The target was a DUF1488 domain-containing protein.

Target sequence: MNDEVRWRDDIASVIFPVRGHGAICAVHRGAFRTLIGAEPSPEDCLGHFRRFEAAFREAASAKIARKGISVGTSLHLTSRDVTRKLLEDHQIANGEES

Starting nanobody, numbered sequentially along its chain: QVQLQESGGGLVQAGGSLRLSCAASEHKRILLNVGWFRQAPGKEREFVAAIQLLMSFPYYADSVKGRFTISRDNAKRTQYLQMSSLKPEDTAVYYCAARDIEKQDDGNPWDYYWGQGTQVTVSS

Predicted structure:
């Protein structure tokens, strides 16, 4: 039950399988650093992922669709991939705050 | 171009409290996170606390958890660091920091707008 999301030291990333895609998505420690504004440990990265898991999974799905990534092809998320999705959601919910 | 101005530093006895403030100039940037770093003499600048603004969640260095609280007033473009139970080890220059969305370079951990720093000195 717990192996779906895990840390991989060799690539300094949180990895998770992308449902319906037959491949994994990796989020590098650098992306967490950019998002958080800290120097995160592997546990910090996992904790952040799990706390905001829907956003990361939605960002992966959006990237697959946007880039036309073939079924079975693994991918990476950057901080920009995640913030692109967060800004879309934020603007829909709060977008006319100005 | 975001200009940051810190205030609230000073001298305090161990066990005391201080509240730091950092106000940003008016700007049209979308900020990703805001936070505080500190640097003691002869040491590298280190992370203290940050708020990820899009997810509205704070993060703290282990050394300050339970003693410091970061908060943000978005309308005033101001973040605060409430420091309690201060220790001599907290003595440092405290820097306000902000990262806008254009500074998203996962390989560059220091690409922030920075304040000029405010001295916090905790005497025993």
């Amino acid at each position: 039950m717990n192996d779906e999301v895990r840390w991989r030291d060799d690539i300094a990333s949180v990895i998770f399988p992308v449902r319906g895609h037959g491949a994994i998505c990796a989020v590098h420690r650098g992306a967490f650093r950019t998002l958080i504004g800290a120097e995160p440990s592997p546990e910090d990265c996992l904790g952040h992922f799990r706390r905001f898991e829907a956003a990361f999974r939605e960002a992966a799905s959006a990237k697959i669709a946007r880039k036309g990534i073939s079924v079975g092809t693994s991918l990476h998320l950057t901080s920009r991939d995640v913030t692109r999705k967060l800004l879309e959601d934020h603007q829909i919910a709060n977008g006319e705050e100005s | 171009q975001v200009q940051l101005q810190e205030s609230g530093g000073g001298l305090v006895q161990a066990g005391g409290s201080l509240r730091l403030s950092c106000a940003a100039s008016e700007h049209k940037r979308i900020l990703l996170n805001v936070g505080w770093f500190r640097q003691a003499p002869g040491k590298e600048r280190e992370f203290v606390a940050a708020i990820q603004l899009l997810m509205s969640f704070p993060y703290y260095a282990d050394s300050v958890k339970g003693r410091f609280t970061i908060s943000r007033d978005n309308a005033k473009r101001t973040q605060y660091l409430q420091m309690s139970s201060l220790k001599p080890e907290d003595t440092a220059v405290y820097y306000c920091a902000a990262r806008d969305i254009e500074k998203q370079d996962d390989g560059n951990p220091w690409d922030y707008y920075w304040g000029q720093g405010t001295q916090v000195t905790v005497s025993s």

All structures and binding outcomes here were predicted by computer, and none was measured.

## Variant 1: positions 57, 105 and 109

The starting nanobody, as the first reference, received leucine in place of Phe57 (CDR2), glutamate in place of Asp105 and valine in place of Pro109 (both CDR3). On the target, Phe57 had rested against Arg51 and Phe52, Asp105 had grazed Thr34, and Pro109 had met Arg33. The calculation strongly disfavored this variant. No reliable pose emerged, so the cause remained open, although losing proline may have loosened CDR3.

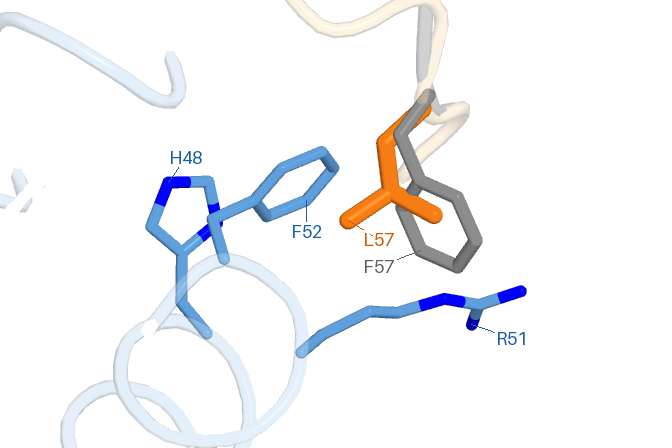
Leucine in place of Phe57 near target His48, Arg51 and Phe52, with the old side chain gray, the new one orange and target residues blue. These views use one predicted model apiece and draw its polar contacts as dashes; the text counts only contacts that most of the models share.

## Variant 2: positions 32 and 112

Next came alanine in place of Leu32 (CDR1), which had contacted target Thr34, Leu35 and Thr83, and arginine in place of Tyr112 (CDR3), which had hydrogen-bonded to the backbone of target Gly37. The pair was predicted to impair binding severely. The complex could not be modelled with confidence; lost nonpolar surface or the added charge could have been responsible.

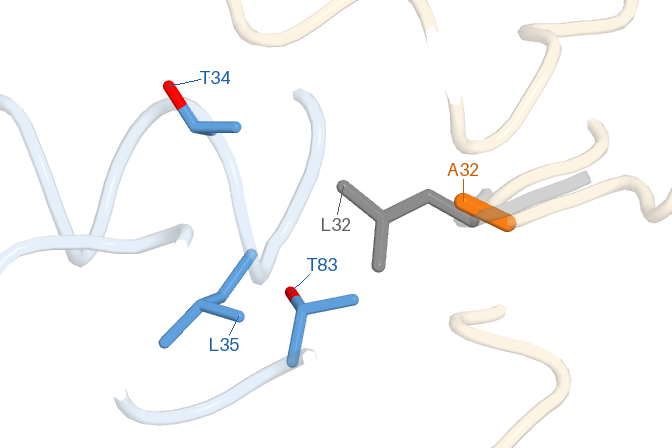
Alanine in place of Leu32, with target Thr34, Leu35 and Thr83.

## Variant 3: positions 31 and 101

This variant carried isoleucine in place of Leu31 (CDR1), which had no stable contact, and valine in place of Ile101 (CDR3), which had leaned on target Thr83 and Leu87. Predicted binding hardly moved, and the reference stood. Val101 exchanged that packing for a backbone hydrogen bond to target Arg80, apparently an even trade.

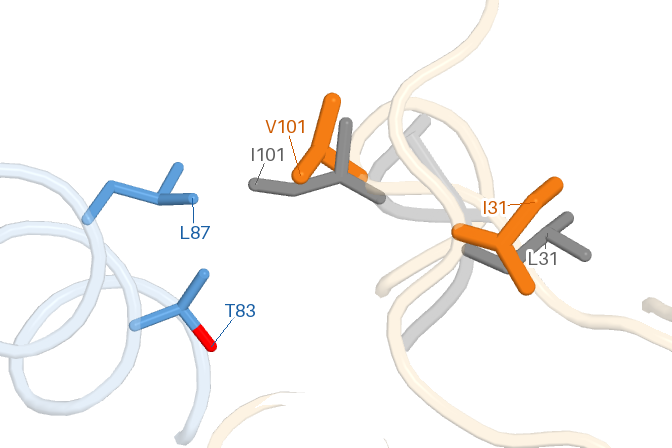
Valine in place of Ile101 and isoleucine in place of Leu31, with target Thr83 and Leu87.

## Variant 4: positions 54 and 57

CDR2 received isoleucine in place of Leu54 and aspartate in place of Phe57. The leucine had lain against target Thr83, Leu86 and Leu87, the phenylalanine against target Arg51 and Phe52. The calculation was indifferent, and neither swap was kept. Ile54 met target Phe52, Leu86 and His90, while Asp57 formed a salt bridge with target Arg51 that perhaps offset the missing ring.

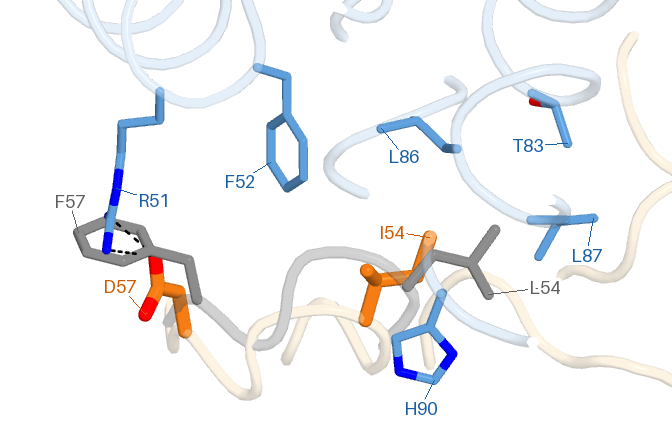
Isoleucine in place of Leu54 and aspartate in place of Phe57, with target Arg51, Phe52, Leu86 and His90.

## Variant 5: positions 57, 99 and 106

Tyrosine in place of Phe57 accompanied serine in place of Arg99 and valine in place of Asp106 (both CDR3). Phe57 had touched target Arg51 and Phe52, and Arg99 target Thr34. Asp106 had nestled against target Gly30 and Ala31 and hydrogen-bonded to target Arg33, Thr34 and Ser79. Predicted binding was greatly diminished, with no dependable pose. Valine's side chain cannot accept hydrogen bonds, making it a plausible but unproven cause.

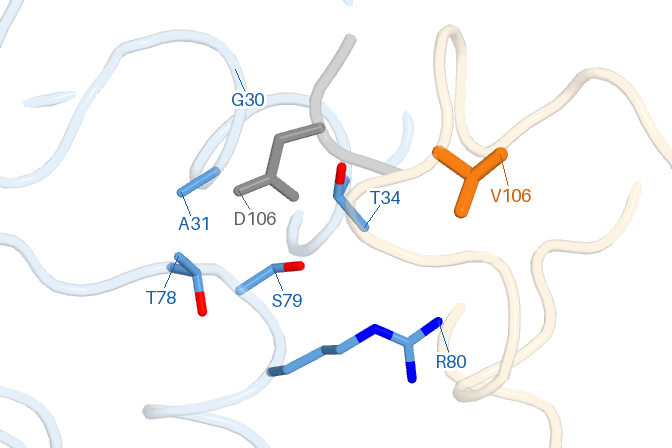
Valine in place of Asp106, laid onto the reference pose near target Gly30, Ala31, Thr34 and Ser79.

## Variant 6: positions 59 and 109

The swaps were aspartate in place of Tyr59 (CDR2) and leucine in place of Pro109. Tyr59 had covered target Ile36 and His48, hydrogen-bonding to the latter, and Pro109 had adjoined target Arg33. The variant was heavily disfavored by the calculation, which found no trustworthy pose. A short, charged side chain probably covered the isoleucine poorly, though proline had again been removed too.

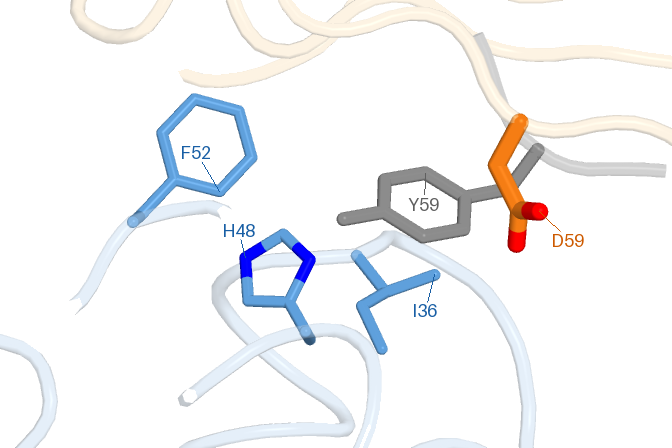
Aspartate in place of Tyr59, with target Ile36, His48 and Phe52.

## Variant 7: positions 30 and 33

CDR1 took threonine in place of Ile30, which had touched target Leu87, and arginine in place of Asn33, which had hydrogen-bonded to the backbone of target Thr34 and Leu35. These swaps were predicted to impair binding. The pose shifted: the new arginine bonded to the backbone of target Ile36, and Thr30 only brushed target Glu96. Arginine may have been too long for asparagine's niche.

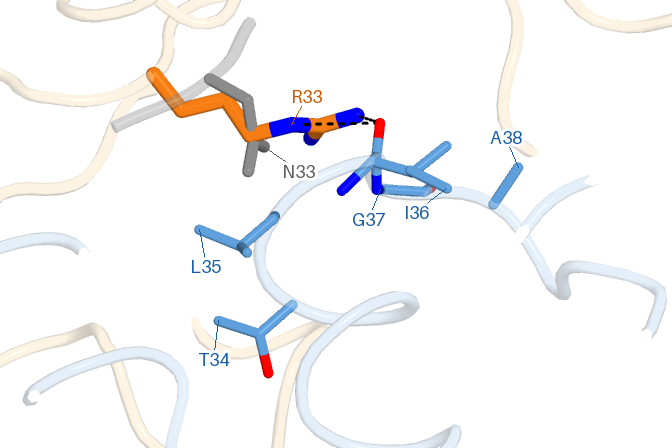
Arginine in place of Asn33, with target Thr34 through Ala38.

## Variant 8: positions 55 and 101

Glutamine in place of Met55 (CDR2) was paired with valine in place of Ile101. Met55 had contacted target Phe52 and Leu86, and Ile101 target Thr83 and Leu87. The combination was predicted to improve binding and became the reference. Gln55 retained methionine's partners, Val101 made its backbone bond to target Arg80, and binder Arg99 gained one to the backbone of target Thr34. Since valine had brought no gain in variant 3, glutamine was the likelier contributor, perhaps offering similar reach with a polar tip near target His48.

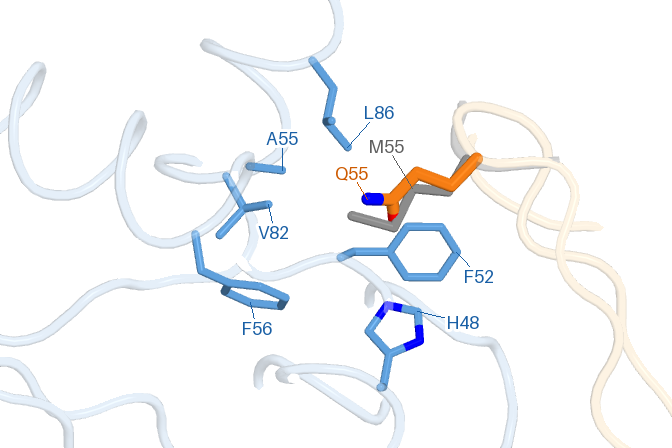
Glutamine in place of Met55, with target His48, Phe52, Val82 and Leu86.

## Variant 9: positions 32, 57 and 106

This variant combined aspartate in place of Leu32, tryptophan in place of Phe57 and glutamate in place of Asp106. On the target, Leu32 had contacted Thr34 and Leu35, Phe57 had met Arg51 and Phe52, and Asp106 had bonded to Arg33, Thr34 and Ser79. The calculation disfavored it by a wide margin and settled on no clear pose. Either a charge beside target Leu35 or added bulk at the other sites could have been disruptive.

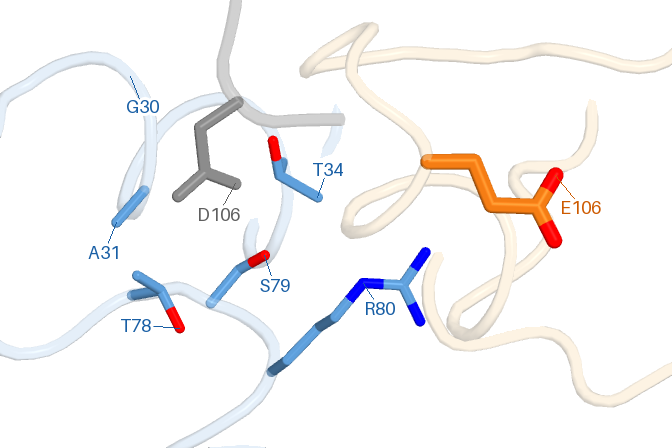
Glutamate in place of Asp106, laid onto the reference pose near target Gly30, Ala31, Thr34 and Ser79.

## Variant 10: positions 57, 110 and 111

Tyrosine in place of Phe57, the neighbor of target Arg51 and Phe52, came with leucine in place of Trp110 and tyrosine in place of Asp111, two CDR3 residues lacking stable contacts. Together they were predicted to boost binding, and all were carried forward. Tyr57 additionally reached target Ile36 and His48, Leu110 settled against target Arg33, Gly37 and Ala38, and Tyr111 hydrogen-bonded to the backbone of target Gly37. Binder Tyr59 switched its hydrogen bond from target His48 to Asp44. Broader coverage of the target probably helped, though no swap could be credited alone.

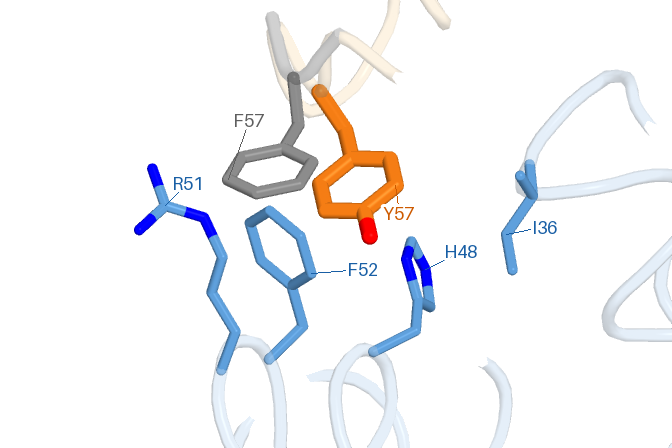
Tyrosine in place of Phe57, with target Ile36, His48, Arg51 and Phe52.

## Variant 11: positions 50, 99 and 111

The reference received aspartate in place of Ala50 (CDR2), tyrosine in place of Arg99 and phenylalanine in place of Tyr111. On the target, Ala50 had skimmed Ile36 and Gly37, Arg99 had grazed Thr34, and Tyr111 had bonded to Gly37. A large loss of binding was predicted, and no convincing pose was found. Phenylalanine lacks tyrosine's hydrogen-bonding hydroxyl, and aspartate may have forced a charge into a tight space.

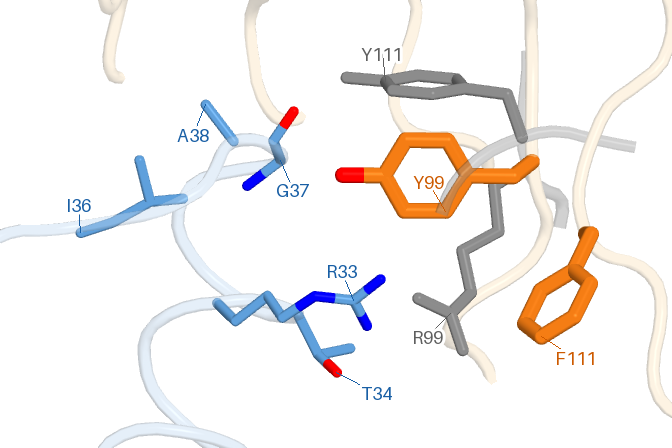
Phenylalanine in place of Tyr111 and tyrosine in place of Arg99, laid onto the reference pose near target Arg33, Thr34 and Gly37.

## Variant 12: positions 29, 52 and 108

Here the swaps were glycine in place of Arg29 (CDR1), asparagine in place of Gln52 (CDR2) and glycine in place of Asn108 (CDR3). Arg29 had no lasting contact, Gln52 had touched target Leu35 and bonded to its backbone, and Asn108 had bonded through its own backbone to target Arg33. The calculation favored this variant, which became the reference. The swapped positions kept their contacts, and binder Asn33 regained a bond to the backbone of target Leu35. Smaller residues may have eased the fit, but the contacts explained little.

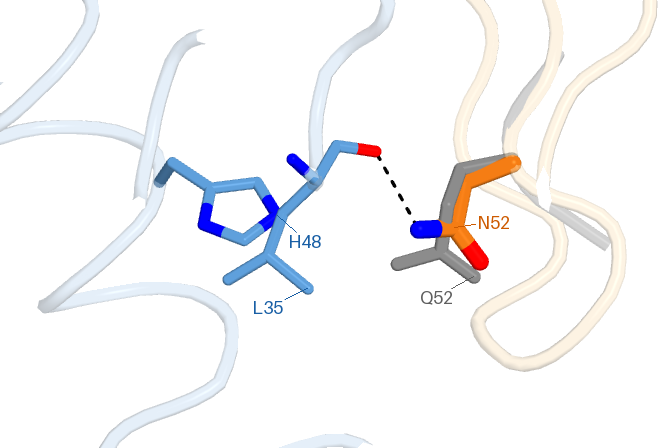
Asparagine in place of Gln52, with target Leu35 and His48.

## Variant 13: positions 99 and 103

CDR3 took leucine in place of Arg99, which had grazed target Thr34, and glutamine in place of Lys103, which had no persistent partner. Predicted binding was essentially unchanged, so the reference remained. Leu99 and Gln103 only brushed target Thr34 and Arg80, respectively, suggesting that neither positive charge mattered much.

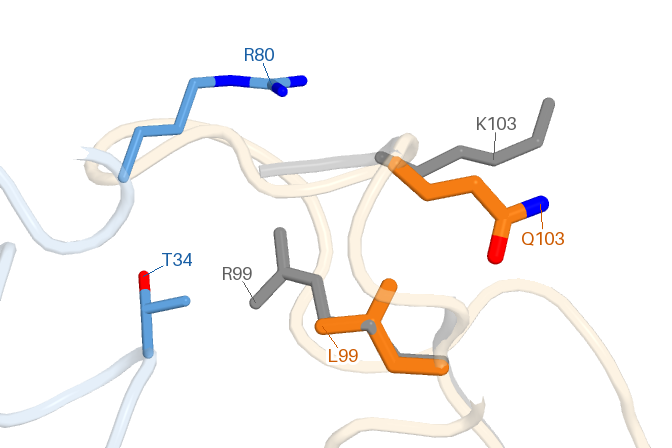
Leucine in place of Arg99 and glutamine in place of Lys103, with target Thr34 and Arg80.

## Variant 14: positions 58 and 112

Threonine in place of Pro58 (CDR2) was combined with alanine in place of Tyr112. Neither old residue held a stable contact in this reference. The calculation neither favored nor disfavored the pair, and it was not retained. Both replacements also stayed clear of the target, the tyrosine's former role at target Gly37 having apparently passed to binder Tyr111.

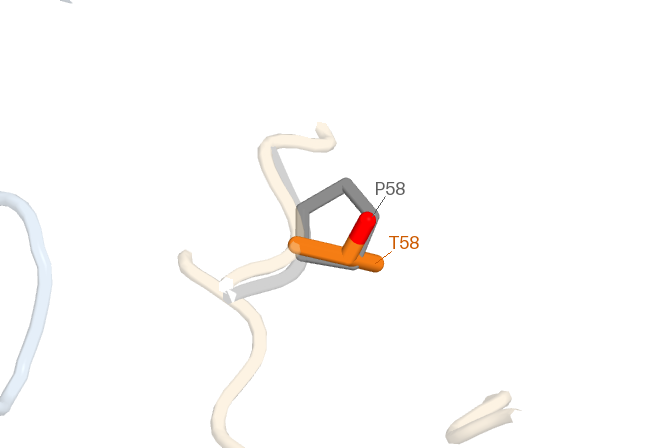
Threonine in place of Pro58, with no target residue close enough to be drawn.

## Variant 15: positions 99 and 112

Leucine in place of Arg99, at the edge of target Thr34, was now paired with alanine in place of the unengaged Tyr112. Predicted binding stayed level, leaving the reference unchanged. Neither position gained a contact, supporting the view that both had become peripheral.

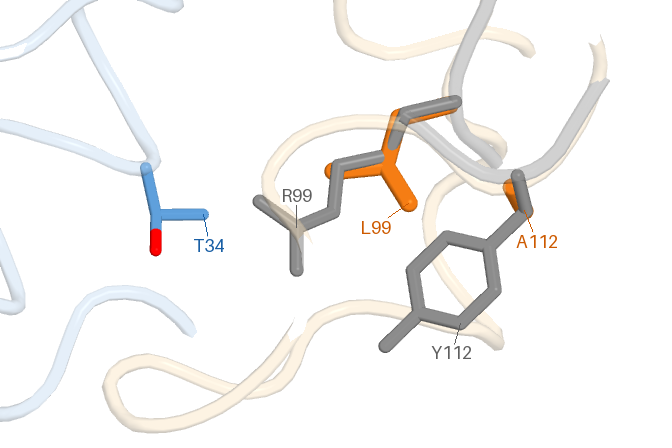
Leucine in place of Arg99 and alanine in place of Tyr112, with target Thr34.

## Variant 16: positions 33, 105 and 110

This variant had serine in place of Asn33, glutamine in place of Asp105 and phenylalanine in place of Leu110. On the target, Asn33 had bonded to the Leu35 backbone, Asp105 had skimmed Thr34, and Leu110 had met Arg33, Gly37 and Ala38. The swaps were predicted to diminish binding sharply. Ser33 lost hold of the target, Phe110 no longer touched target Ala38, and Gln105 remained marginal. Serine may have been too short to reach the backbone, though the ring's shape could also have contributed.

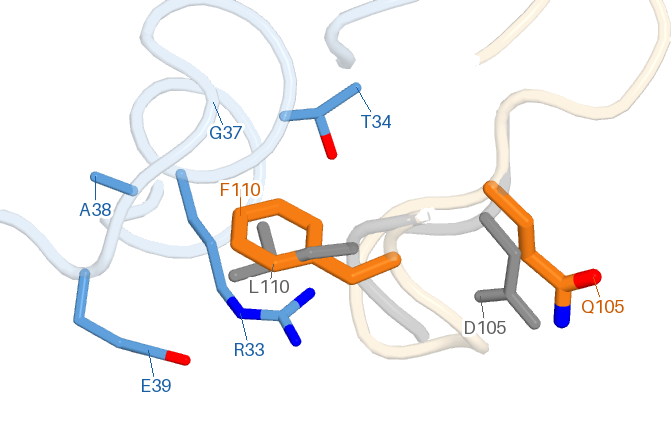
Phenylalanine in place of Leu110 and glutamine in place of Asp105, with target Arg33, Thr34, Gly37 and Ala38.

## Variant 17: positions 33, 50 and 106

Glutamine in place of Asn33 joined tryptophan in place of Ala50 and glutamine in place of Asp106. On the target, Asn33 had bonded to Leu35, Ala50 had abutted Gly37, and Asp106 had bonded to Arg33, Thr34 and Ser79. The calculation strongly disfavored the set and yielded no credible pose. Each swap enlarged a closely fitted residue, so crowding was a reasonable explanation.

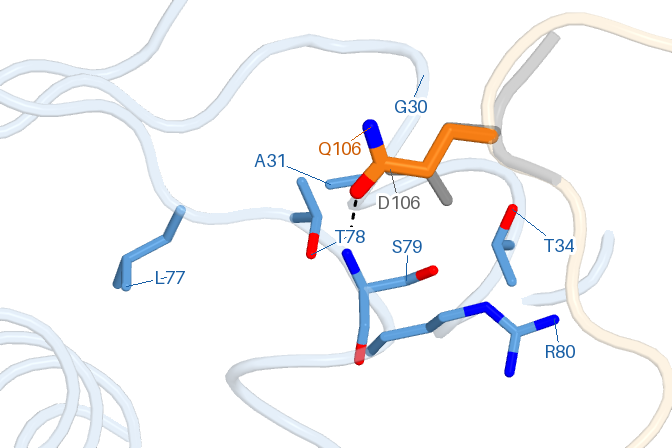
Glutamine in place of Asp106, with target Gly30, Ala31, Thr34 and Ser79.

## Variant 18: positions 52 and 53

CDR2 received phenylalanine in place of Asn52, which had bonded to the backbone of target Leu35, and isoleucine in place of Leu53, which had no stable contact. Binding was predicted to be impaired. The new ring touched target Leu35, Thr83 and Leu86 but could not supply the hydrogen bond, and Ile53 stayed unengaged. Extra packing apparently did not repay the lost polar contact.

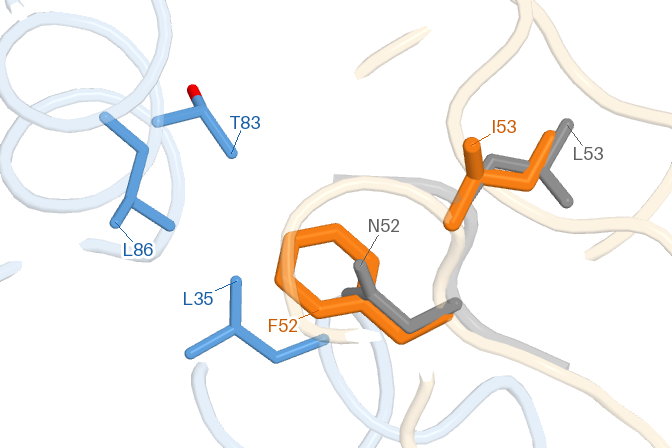
Phenylalanine in place of Asn52 and isoleucine in place of Leu53, with target Leu35, Thr83 and Leu86.

## Variant 19: positions 55, 101 and 106

The swaps were alanine in place of Gln55, isoleucine in place of Val101 and tyrosine in place of Asp106. Gln55 by now hydrogen-bonded to target His48 besides touching Phe52 and Leu86; Val101 grazed target Arg80, Thr83 and Leu87; and Asp106 bonded to target Arg33, Thr34 and Ser79. The calculation disfavored the variant. Ala55 retained only target Phe52, while Ile101 regained packing against target Thr83 and Leu87. Tyr106 kept the backbone-mediated bonds but lost those to the target's Thr34 and Ser79 side chains. The missing hydrogen bonds probably outweighed the recovered packing.

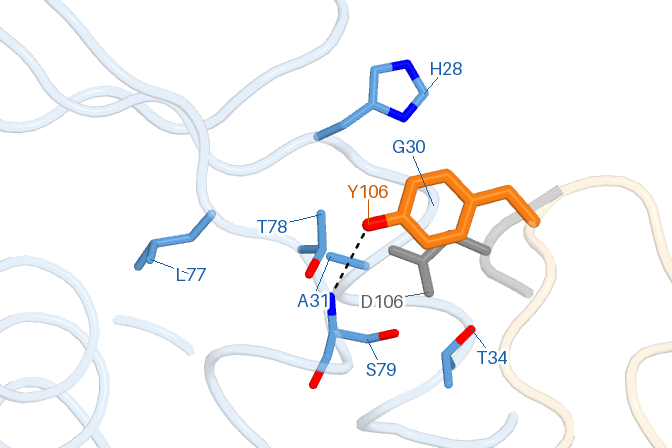
Tyrosine in place of Asp106, with target Gly30, Ala31, Thr34 and Ser79.

## The resulting design

Variant 12, which accumulated the swaps of variants 8, 10 and 12, was the best design overall. It had a confidently modelled interface and was predicted to bind far better than the starting nanobody.

Final sequence: QVQLQESGGGLVQAGGSLRLSCAASEHKGILLNVGWFRQAPGKEREFVAAINLLQSYPYYADSVKGRFTISRDNAKRTQYLQMSSLKPEDTAVYYCAARDVEKQDDGGPLYYYWGQGTQVTVSS

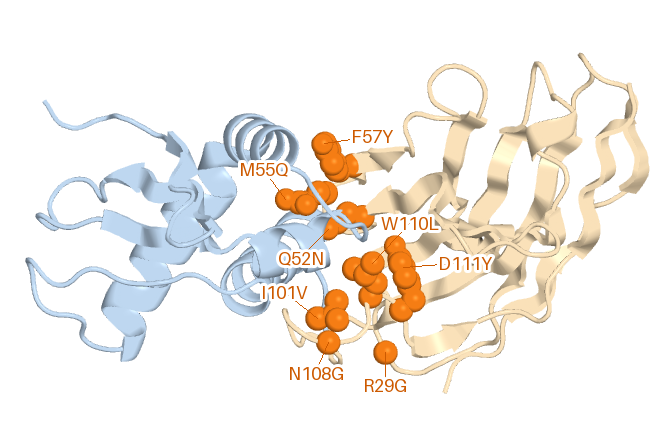
The final complex, with the target pale blue, the binder pale orange and side chains that differ from the start as orange spheres.

The predictions favored a binder that met the target's exposed backbone from Leu35 to Gly37 with well-sized hydrogen-bonding groups: asparagine at binder positions 33 and 52 and tyrosine at 111, with a small Ala50 and an aliphatic Leu110 alongside. Binder Asp106 and Gln104 supplied a polar network to target Thr34, Ser79 and Thr83. At the target surface formed by Ile36, Asp44, His48 and Phe52, the favored binder residues combined packing with polar tips: Gln55, Tyr57 and Tyr59. Nonpolar Ile30 and Leu54 of the binder covered target Leu86 and Leu87, whereas binder positions 58, 99, 103 and 112 tolerated the swaps tried late in the series.

Every variant that replaced binder Leu32, Asn33, Ala50, Tyr59, Asp106 or Pro109 was disfavored, although always alongside other swaps. The predictions therefore argued against adding bulk or charge at these close-fitting sites, and against giving up a hydrogen bond for more nonpolar contact.